# Designing a nanobody against the P58IPK J domain

The target is the J domain of the DnaJ protein P58IPK homolog from Arabidopsis thaliana.

Target sequence: DWYKILGISRTASISEIKKAYKKLALQWHPDKNVGNREEAENKFREIAAAYEILGDDDKRARFDRGE

Starting nanobody, numbered sequentially along the chain: QVQLVESGGGLVQPGGSLRLSCAASGFTLPSSFEIAFGWFRQAPGQGLEAVAAIWIRDGDIYYADSVKGRFTISRDNSKNTLYLQMNSLRAEDTAVYYCAALYWGRRNPADFDSYWGQGTLVTVSS

This is the structural model for those sequences.
Amino acid sequence: DWYKILGISRTASISEIKKAYKKLALQWHPDKNVGNREEAENKFREIAAAYEILGDDDKRARFDRGE
Amino acid sequence: QVQLVESGGGLVQPGGSLRLSCAASGFTLPSSFEIAFGWFRQAPGQGLEAVAAIWIRDGDIYYADSVKGRFTISRDNSKNTLYLQMNSLRAEDTAVYYCAALYWGRRNPADFDSYWGQGTLVTVSS
């Protein structure tokens, strides 16, 4: 569930989605998290994947419909 | 290569102000990357905390909750310089402050890179 990955509501606005992505991207950048780099890389990959879908209106609509 | 040089740190009393500067050279904006240019700090015995950042492509600004309303990040594009105006400083703001450019691949989420300055010490003490 991409909304769970970004920690936001399914009713989140595009602005809220972008803000959540940017906050998490800063938090989990692998070069900021050298002591837990493997975890940070995995988290960042998940966050980026979620934003790829939810940050695009067409892709989000398709995801929300179950496609 | 990208170089980032911080300046403006020092000793200041609680309630005081400092302005940090970060001069960037060799800075690039490849279209394949999202880029945040920002300030990070590390207090003794603590991890690295994102303080404030500007997302270069859309101008969005992030502030940590602990600094909202007191710190202002800004950027002079003509000089490739990033600033942090720190007002109403508190003892807990004591840290080494780093300027950094963080890169994330737009099409390859596992692509990332970063460039960091050497750090400038800010001490808030009576």

All structures and binding outcomes here are computed, not measured.

## Trial 1: Y103F/R107E/D113I

The starting design is our first reference. In its CDR3, Tyr103 and Asp113 make backbone hydrogen bonds to target His29, while Arg107 has no steady contact. In the prediction, Y103F/R107E/D113I appears to impair binding. Both bonds disappear, suggesting that side-chain changes can displace the loop's backbone.

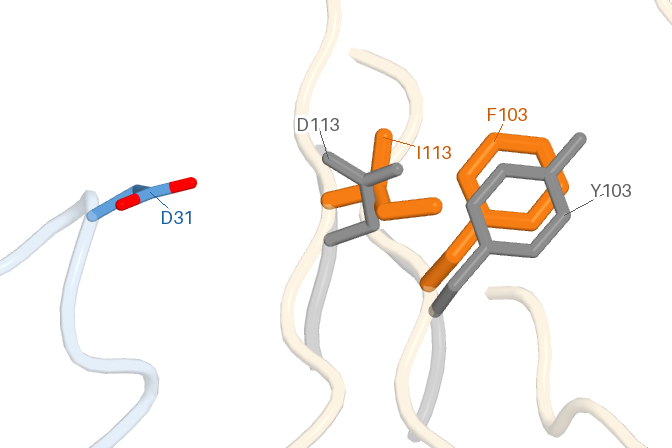
D113I and Y103F near target Asp31, with old side chains gray, new ones orange and target residues blue. Here and below, any dashes link polar atoms that lie close in one sampled model; some don't hold up in repeat predictions, and the text doesn't count them.

## Trial 2: R106V/F112Y

In CDR3, Arg106 lacks a stable partner, and Phe112 lies against target His29, Pro30, Arg37 and Glu41. Once R106V/F112Y is made, the predicted interaction is strengthened. Tyr112 retains ring packing and hydrogen-bonds to target Glu41, plausibly through its added hydroxyl, though Val106 may contribute indirectly. Both substitutions enter the reference.

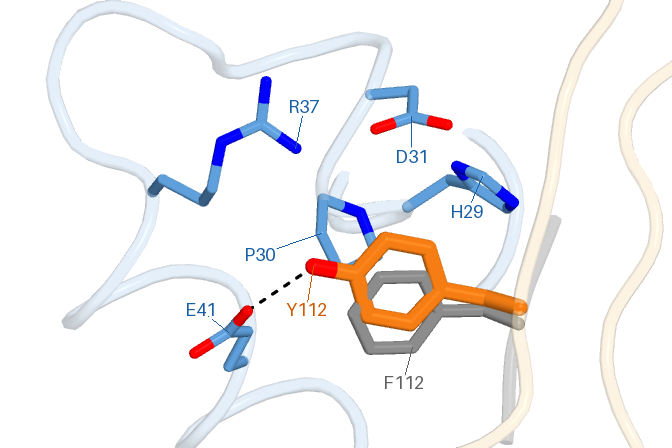
F112Y with target His29, Pro30, Asp31, Arg37 and Glu41.

## Trial 3: P109L/S114Q

CDR3 Pro109 rests on target Phe44, Arg45 and Ala48, and Ser114 hydrogen-bonds to target Asp31. The P109L/S114Q variant's computed binding is weaker than the reference's. Leu109 meets target Tyr21, Ala48 and Tyr51, while binder Tyr103 and Tyr112 lose their bonds to target His29 and Glu41. The larger side chains probably shift the loop.

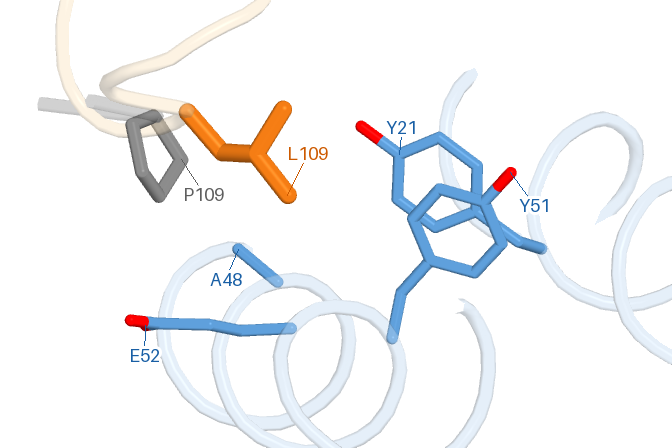
P109L with target Tyr21, Ala48, Tyr51 and Glu52, the old binder overlaid on the new pose.

## Trial 4: S32G/A36P

In CDR1, Ser32 makes no lasting contact and Ala36 only grazes target Leu26. The S32G/A36P variant's predicted affinity is higher than the reference's. Pro36 now packs against Leu26, and binder Val106 reaches target Tyr51. Proline's nonpolar ring may cover the leucine better, although its effect cannot be separated from that of Gly32. Both are carried forward.

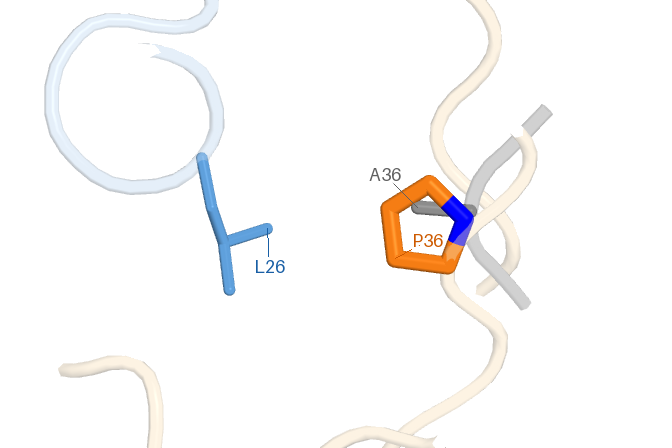
A36P beside target Leu26.

## Trial 5: W55K/D113Y

CDR2 Trp55 covers target Lys22 and Leu26, and CDR3 Asp113 has its backbone bond to target His29. Here is what W55K/D113Y does: it sharply lowers predicted affinity. No reliable binding pose emerges. One likely problem is trading an aromatic ring for a positive charge beside the target's Lys22.

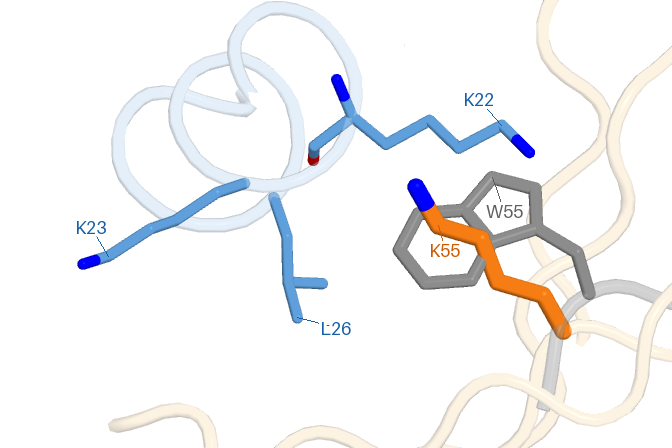
W55K with target Lys22, Lys23 and Leu26.

## Trial 6: D58S/Y62R

In CDR2, Asp58 forms a salt bridge with target Lys22, and Tyr62 leans on target Lys23 and Leu26. Given D58S/Y62R, the variant is expected to fall far short of the reference. Its placement is uncertain, but removing an acid and adding a base should suit this lysine-rich helix poorly.

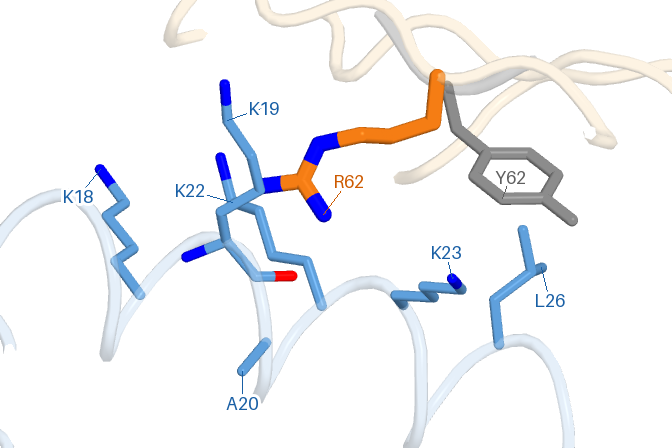
Y62R overlaid on the earlier pose, with target Lys18, Lys19, Lys22, Lys23 and Leu26.

## Trial 7: E34A/D58P/Y112W

CDR1 Glu34 and CDR2 Asp58 both contact target Lys22, while CDR3 Tyr112 hydrogen-bonds to target Arg37 and Glu41. E34A/D58P/Y112W appears to impair modelled binding severely. With no dependable complex to inspect, we can only suspect the loss of the acids and the tyrosine hydroxyl.

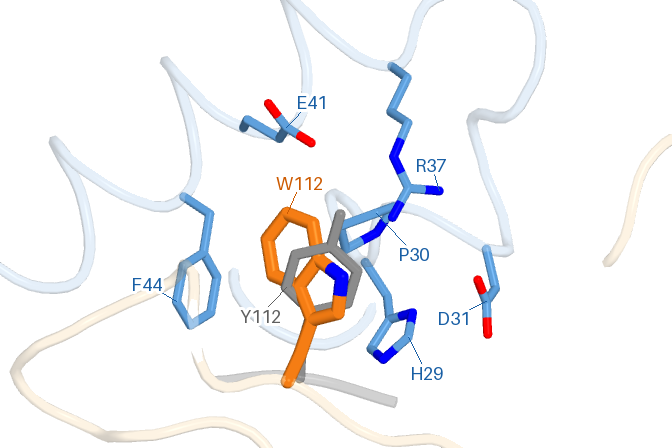
Y112W among target His29, Pro30, Asp31, Arg37, Glu41 and Phe44.

## Trial 8: F33Y/W55Y/D113Y

CDR1 Phe33 has no steady partner, CDR2 Trp55 covers target Lys22 and Leu26, and CDR3 Asp113 bonds to target His29 close to the like-charged Asp31. Once F33Y/W55Y/D113Y is made, the computed interaction is strengthened, and all three join the reference.

Tyr55 hydrogen-bonds to the backbone of target Lys22. Tyr113 gives up the His29 bond but removes a likely repulsion. Either change could help. Since D113Y is accommodated here, W55K becomes the likelier cause of the loss in trial 5.

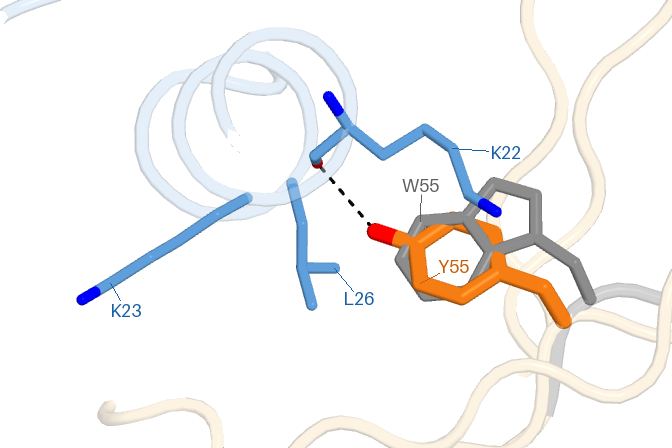
W55Y with target Lys22, Lys23 and Leu26.

## Trial 9: Y103F/W104F/Y113D

CDR3 Trp104 hydrogen-bonds to target Tyr21 and nestles against Ala25, Leu26, His29 and Phe44. Binder Tyr103 bonds to His29, which Tyr113 merely brushes. Predicted binding of Y103F/W104F/Y113D is far weaker than the reference's. Phe103 keeps its backbone bond, but the smaller Phe104, lacking the indole NH, loses the Tyr21 bond and Leu26 contact. Asp113 regains its His29 bond but may again repel target Asp31.

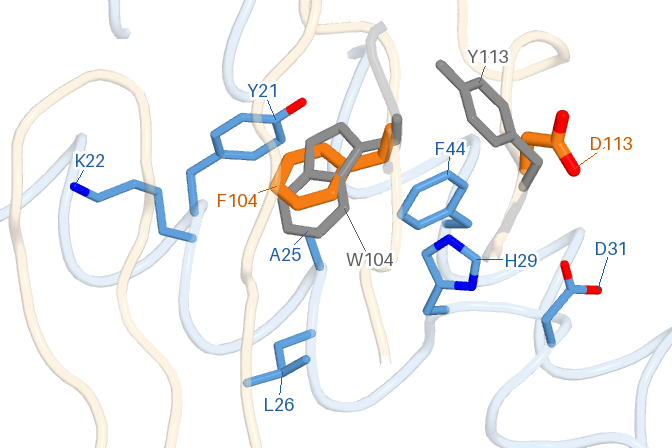
W104F and Y113D with target Tyr21, Ala25, Leu26, His29, Asp31 and Phe44.

## Trial 10: E34R/P36G/Y112M

CDR1 Glu34 and Pro36 touch target Lys22 and Leu26 respectively, and CDR3 Tyr112 spans target His29, Pro30, Asp31, Glu41 and Phe44. The computed affinity of E34R/P36G/Y112M is much lower. Arg34 moves to target Tyr21, Gly36 loses contact, and Met112 retains only Pro30 and Phe44. Lost packing, the missing Glu41 bond and charge reversal may all contribute.

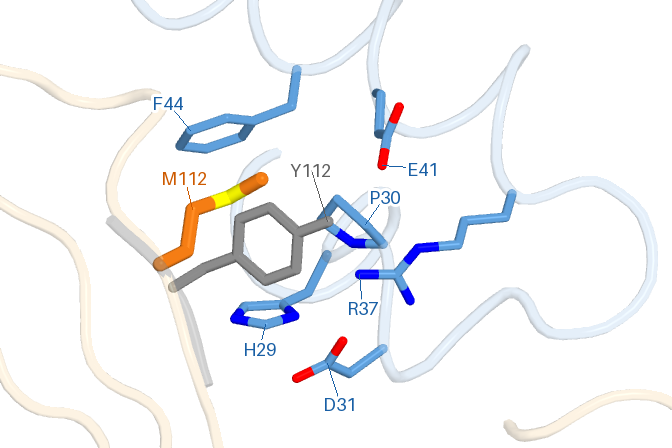
Y112M with target His29, Pro30, Asp31, Arg37, Glu41 and Phe44.

## Trial 11: Y55K/P109I/S114M

CDR2 Tyr55 bonds to target Lys22; in CDR3, Pro109 meets the helix around target Arg45, and Ser114 bonds to target Asp31. What Y55K/P109I/S114M does is lower predicted affinity greatly. The model finds no convincing pose. Lysine again faces a positive surface, and methionine cannot replace serine's hydroxyl, so both are plausible causes.

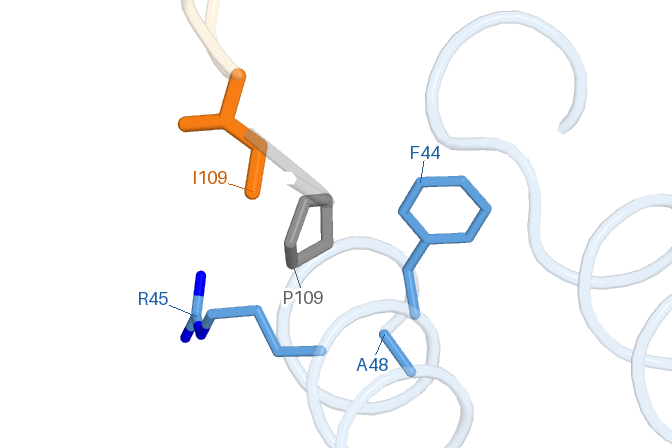
P109I overlaid on the earlier pose, with target Phe44, Arg45 and Ala48.

## Trial 12: P36F/V106H

CDR1 Pro36 sits on target Leu26, and CDR3 Val106 on target Tyr51. Given P36F/V106H, the variant is expected to roughly equal the reference, which is retained. Phe36 reaches target Lys22 as well as Leu26, but His106 hardly meets Tyr51, and binder Tyr55 loses its hydrogen bond. Gains and losses may cancel.

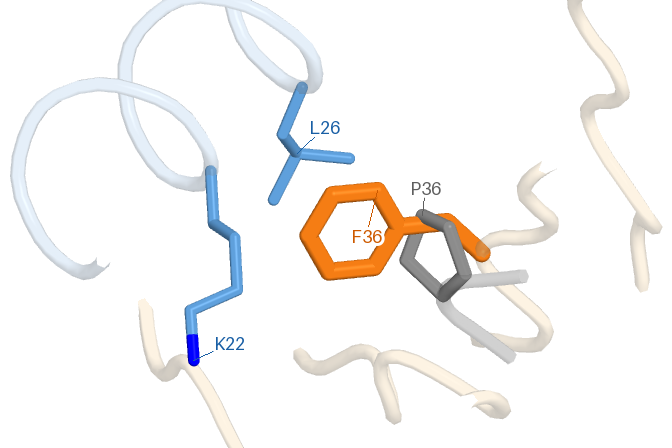
P36F with target Lys22 and Leu26.

## Trial 13: Y55W/L102V/Y103M

CDR2 Tyr55 bonds to target Lys22, while CDR3 Leu102 and Tyr103 engage target His29. Y55W/L102V/Y103M appears to impair predicted binding. The His29 contacts survive, and Trp55 and Val102 both touch target Leu26. The cost may lie in the missing Lys22 bond or in packing lost by binder Glu34, Trp104 and Val106.

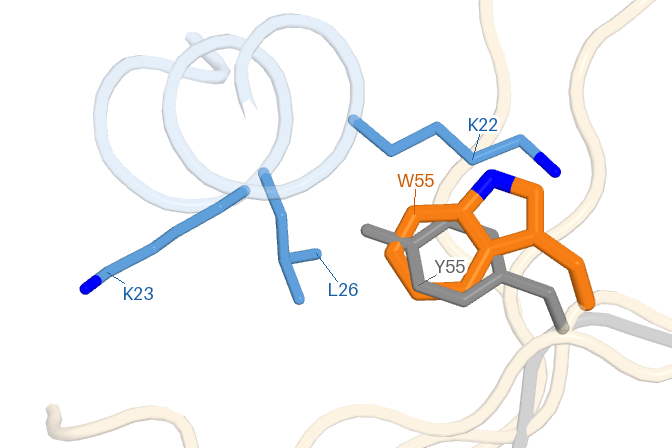
Y55W with target Lys22, Lys23 and Leu26.

## Trial 14: Y55L/L102K

Binder Tyr55 lies along target Lys22, and Leu102 against target His29. Once Y55L/L102K is made, the modelled interaction is badly undermined. No trustworthy pose remains. Leucine lacks tyrosine's ring and hydroxyl, and burying a lysine at 102 is probably costly.

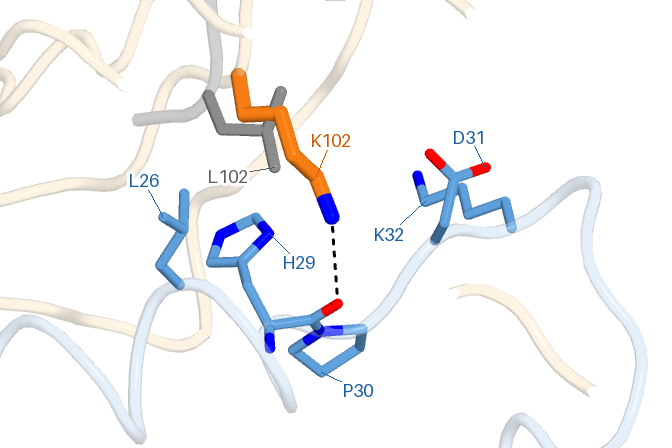
L102K with target Leu26, His29, Pro30, Asp31 and Lys32.

## Trial 15: Y55N/L102Q/V106I

Binder Tyr55, Leu102 and Val106 contact target Lys22, His29 and Tyr51 respectively. The Y55N/L102Q/V106I variant's computed binding is far weaker than the reference's. Gln102 still meets His29, but Asn55 scarcely reaches Lys22 and Ile106 leaves Tyr51. Binder Arg57 also approaches Lys22, possibly adding repulsion to the lost packing.

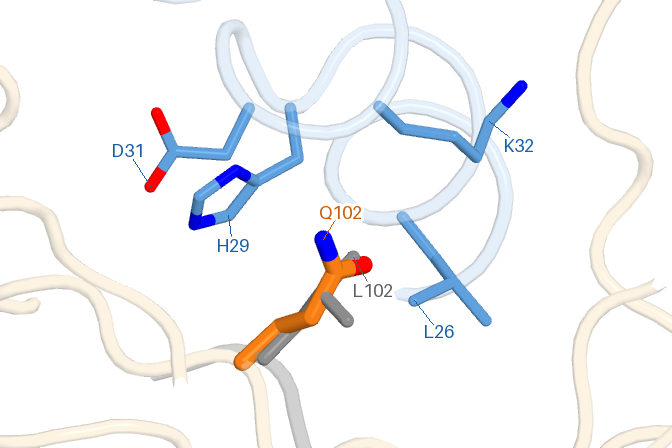
L102Q with target Leu26, His29, Asp31 and Lys32.

## Trial 16: P109D/Y113N

In CDR3, Pro109 rests on target Phe44, Arg45 and Ala48, and Tyr113 skims target His29 and Asp31. The predicted affinity of P109D/Y113N is lower. Asp109 keeps the same partners and Asn113 adds a backbone bond to His29, so the contacts do not explain the result.

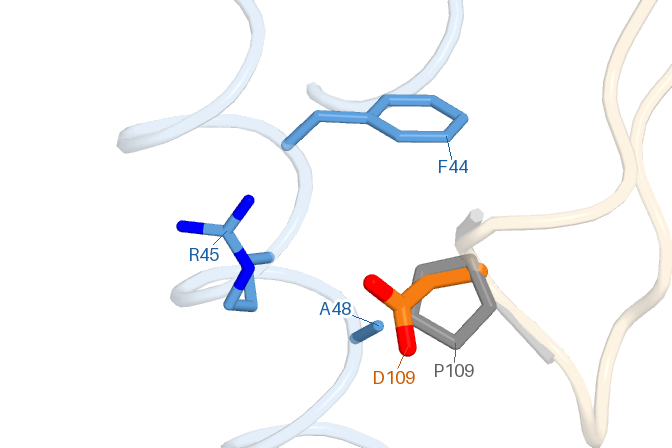
P109D with target Phe44, Arg45 and Ala48.

## Trial 17: Y103R/P109L

CDR3 Tyr103 makes a backbone bond to target His29, and Pro109 touches target Phe44, Arg45 and Ala48. Here is what Y103R/P109L does: it lowers computed affinity steeply. Arg103 keeps the bond, but Leu109 leaves Arg45, and framework Leu48 and CDR3 Ser114 lose backbone bonds to target Lys32 and Asp31. As in trial 3, leucine's bulk may unseat distant contacts.

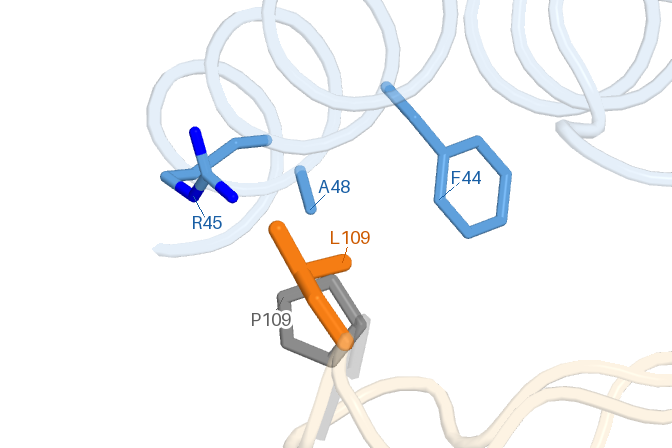
P109L with target Phe44, Arg45 and Ala48.

## Trial 18: Y55E/L102N

Binder Tyr55 and Leu102 pack against target Lys22 and His29 respectively. Given Y55E/L102N, the variant is expected to bind far less well than the reference. It cannot be placed reliably. Glutamate might attract Lys22, but any such gain apparently cannot offset replacing the ring and the leucine with polar groups.

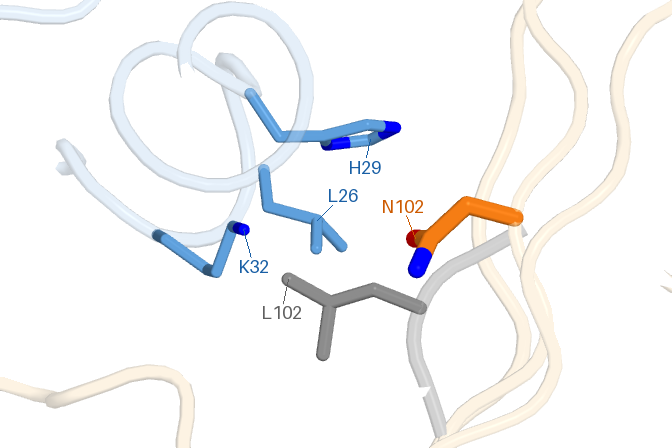
L102N with target Leu26, His29 and Lys32.

## Trial 19: Y55F/P109S

Binder Tyr55 bonds to the backbone of target Lys22, and Pro109 contacts target Phe44, Arg45 and Ala48. Y55F/P109S appears to have little effect on predicted binding, and the reference stays. Phe55 packs against Lys22 without the bond, and Ser109 keeps only Arg45. This suggests that the ring matters more than the hydroxyl at 55, and that a small residue is tolerated at 109.

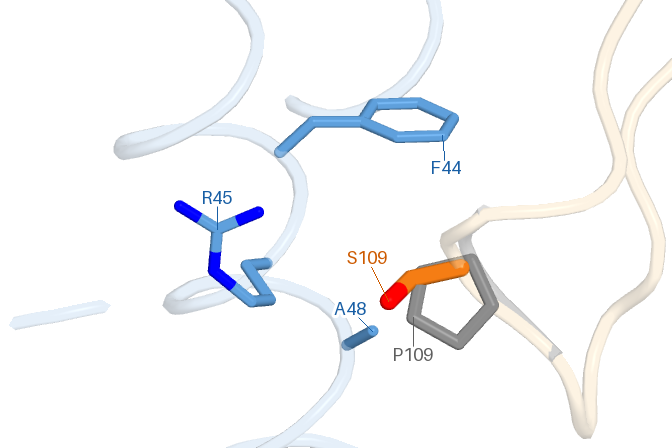
P109S with target Phe44, Arg45 and Ala48.

## What this target wants from a binder

The best design comes from trial 8. It carries S32G/F33Y/A36P/W55Y/R106V/F112Y/D113Y, has a confidently modelled interface, and is predicted to bind far better than the start.

Final sequence: QVQLVESGGGLVQPGGSLRLSCAASGFTLPSGYEIPFGWFRQAPGQGLEAVAAIYIRDGDIYYADSVKGRFTISRDNSKNTLYLQMNSLRAEDTAVYYCAALYWGVRNPADYYSYWGQGTLVTVSS

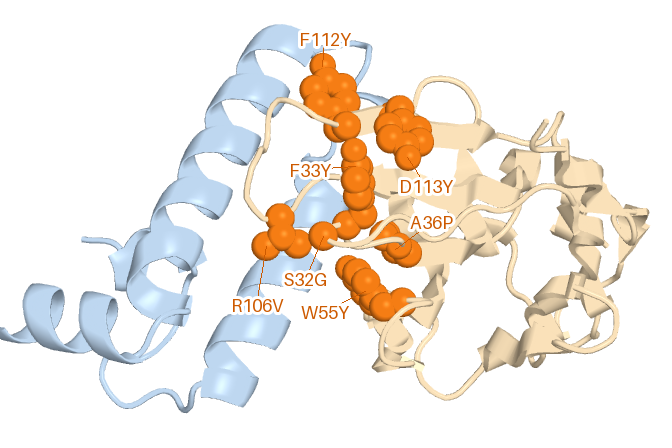
The final complex, with the target pale blue, the binder pale orange and side chains that differ from the start as orange spheres.

Because substitutions always came in groups, individual preferences are inferences. Against the target helix bearing Lys22 and Leu26, the predictions favor aromatic rings at binder positions 55 and 62, proline or phenylalanine at 36, and acids at 34, 58 and 60.

In CDR3, they favor nonpolar Leu102 against target His29, the large Trp104 between target Tyr21, Leu26 and Phe44, and the hydroxyl-bearing Tyr112 and Ser114 facing target Glu41 and Asp31. Position 109 does best compact and uncharged, and the backbone bond from 103 to target His29 is worth preserving.

The predictions disfavor added positive charge near target Lys22, loss of the ring at 55, polar residues at 102, bulk at 109, and replacement of Trp104 or Tyr112.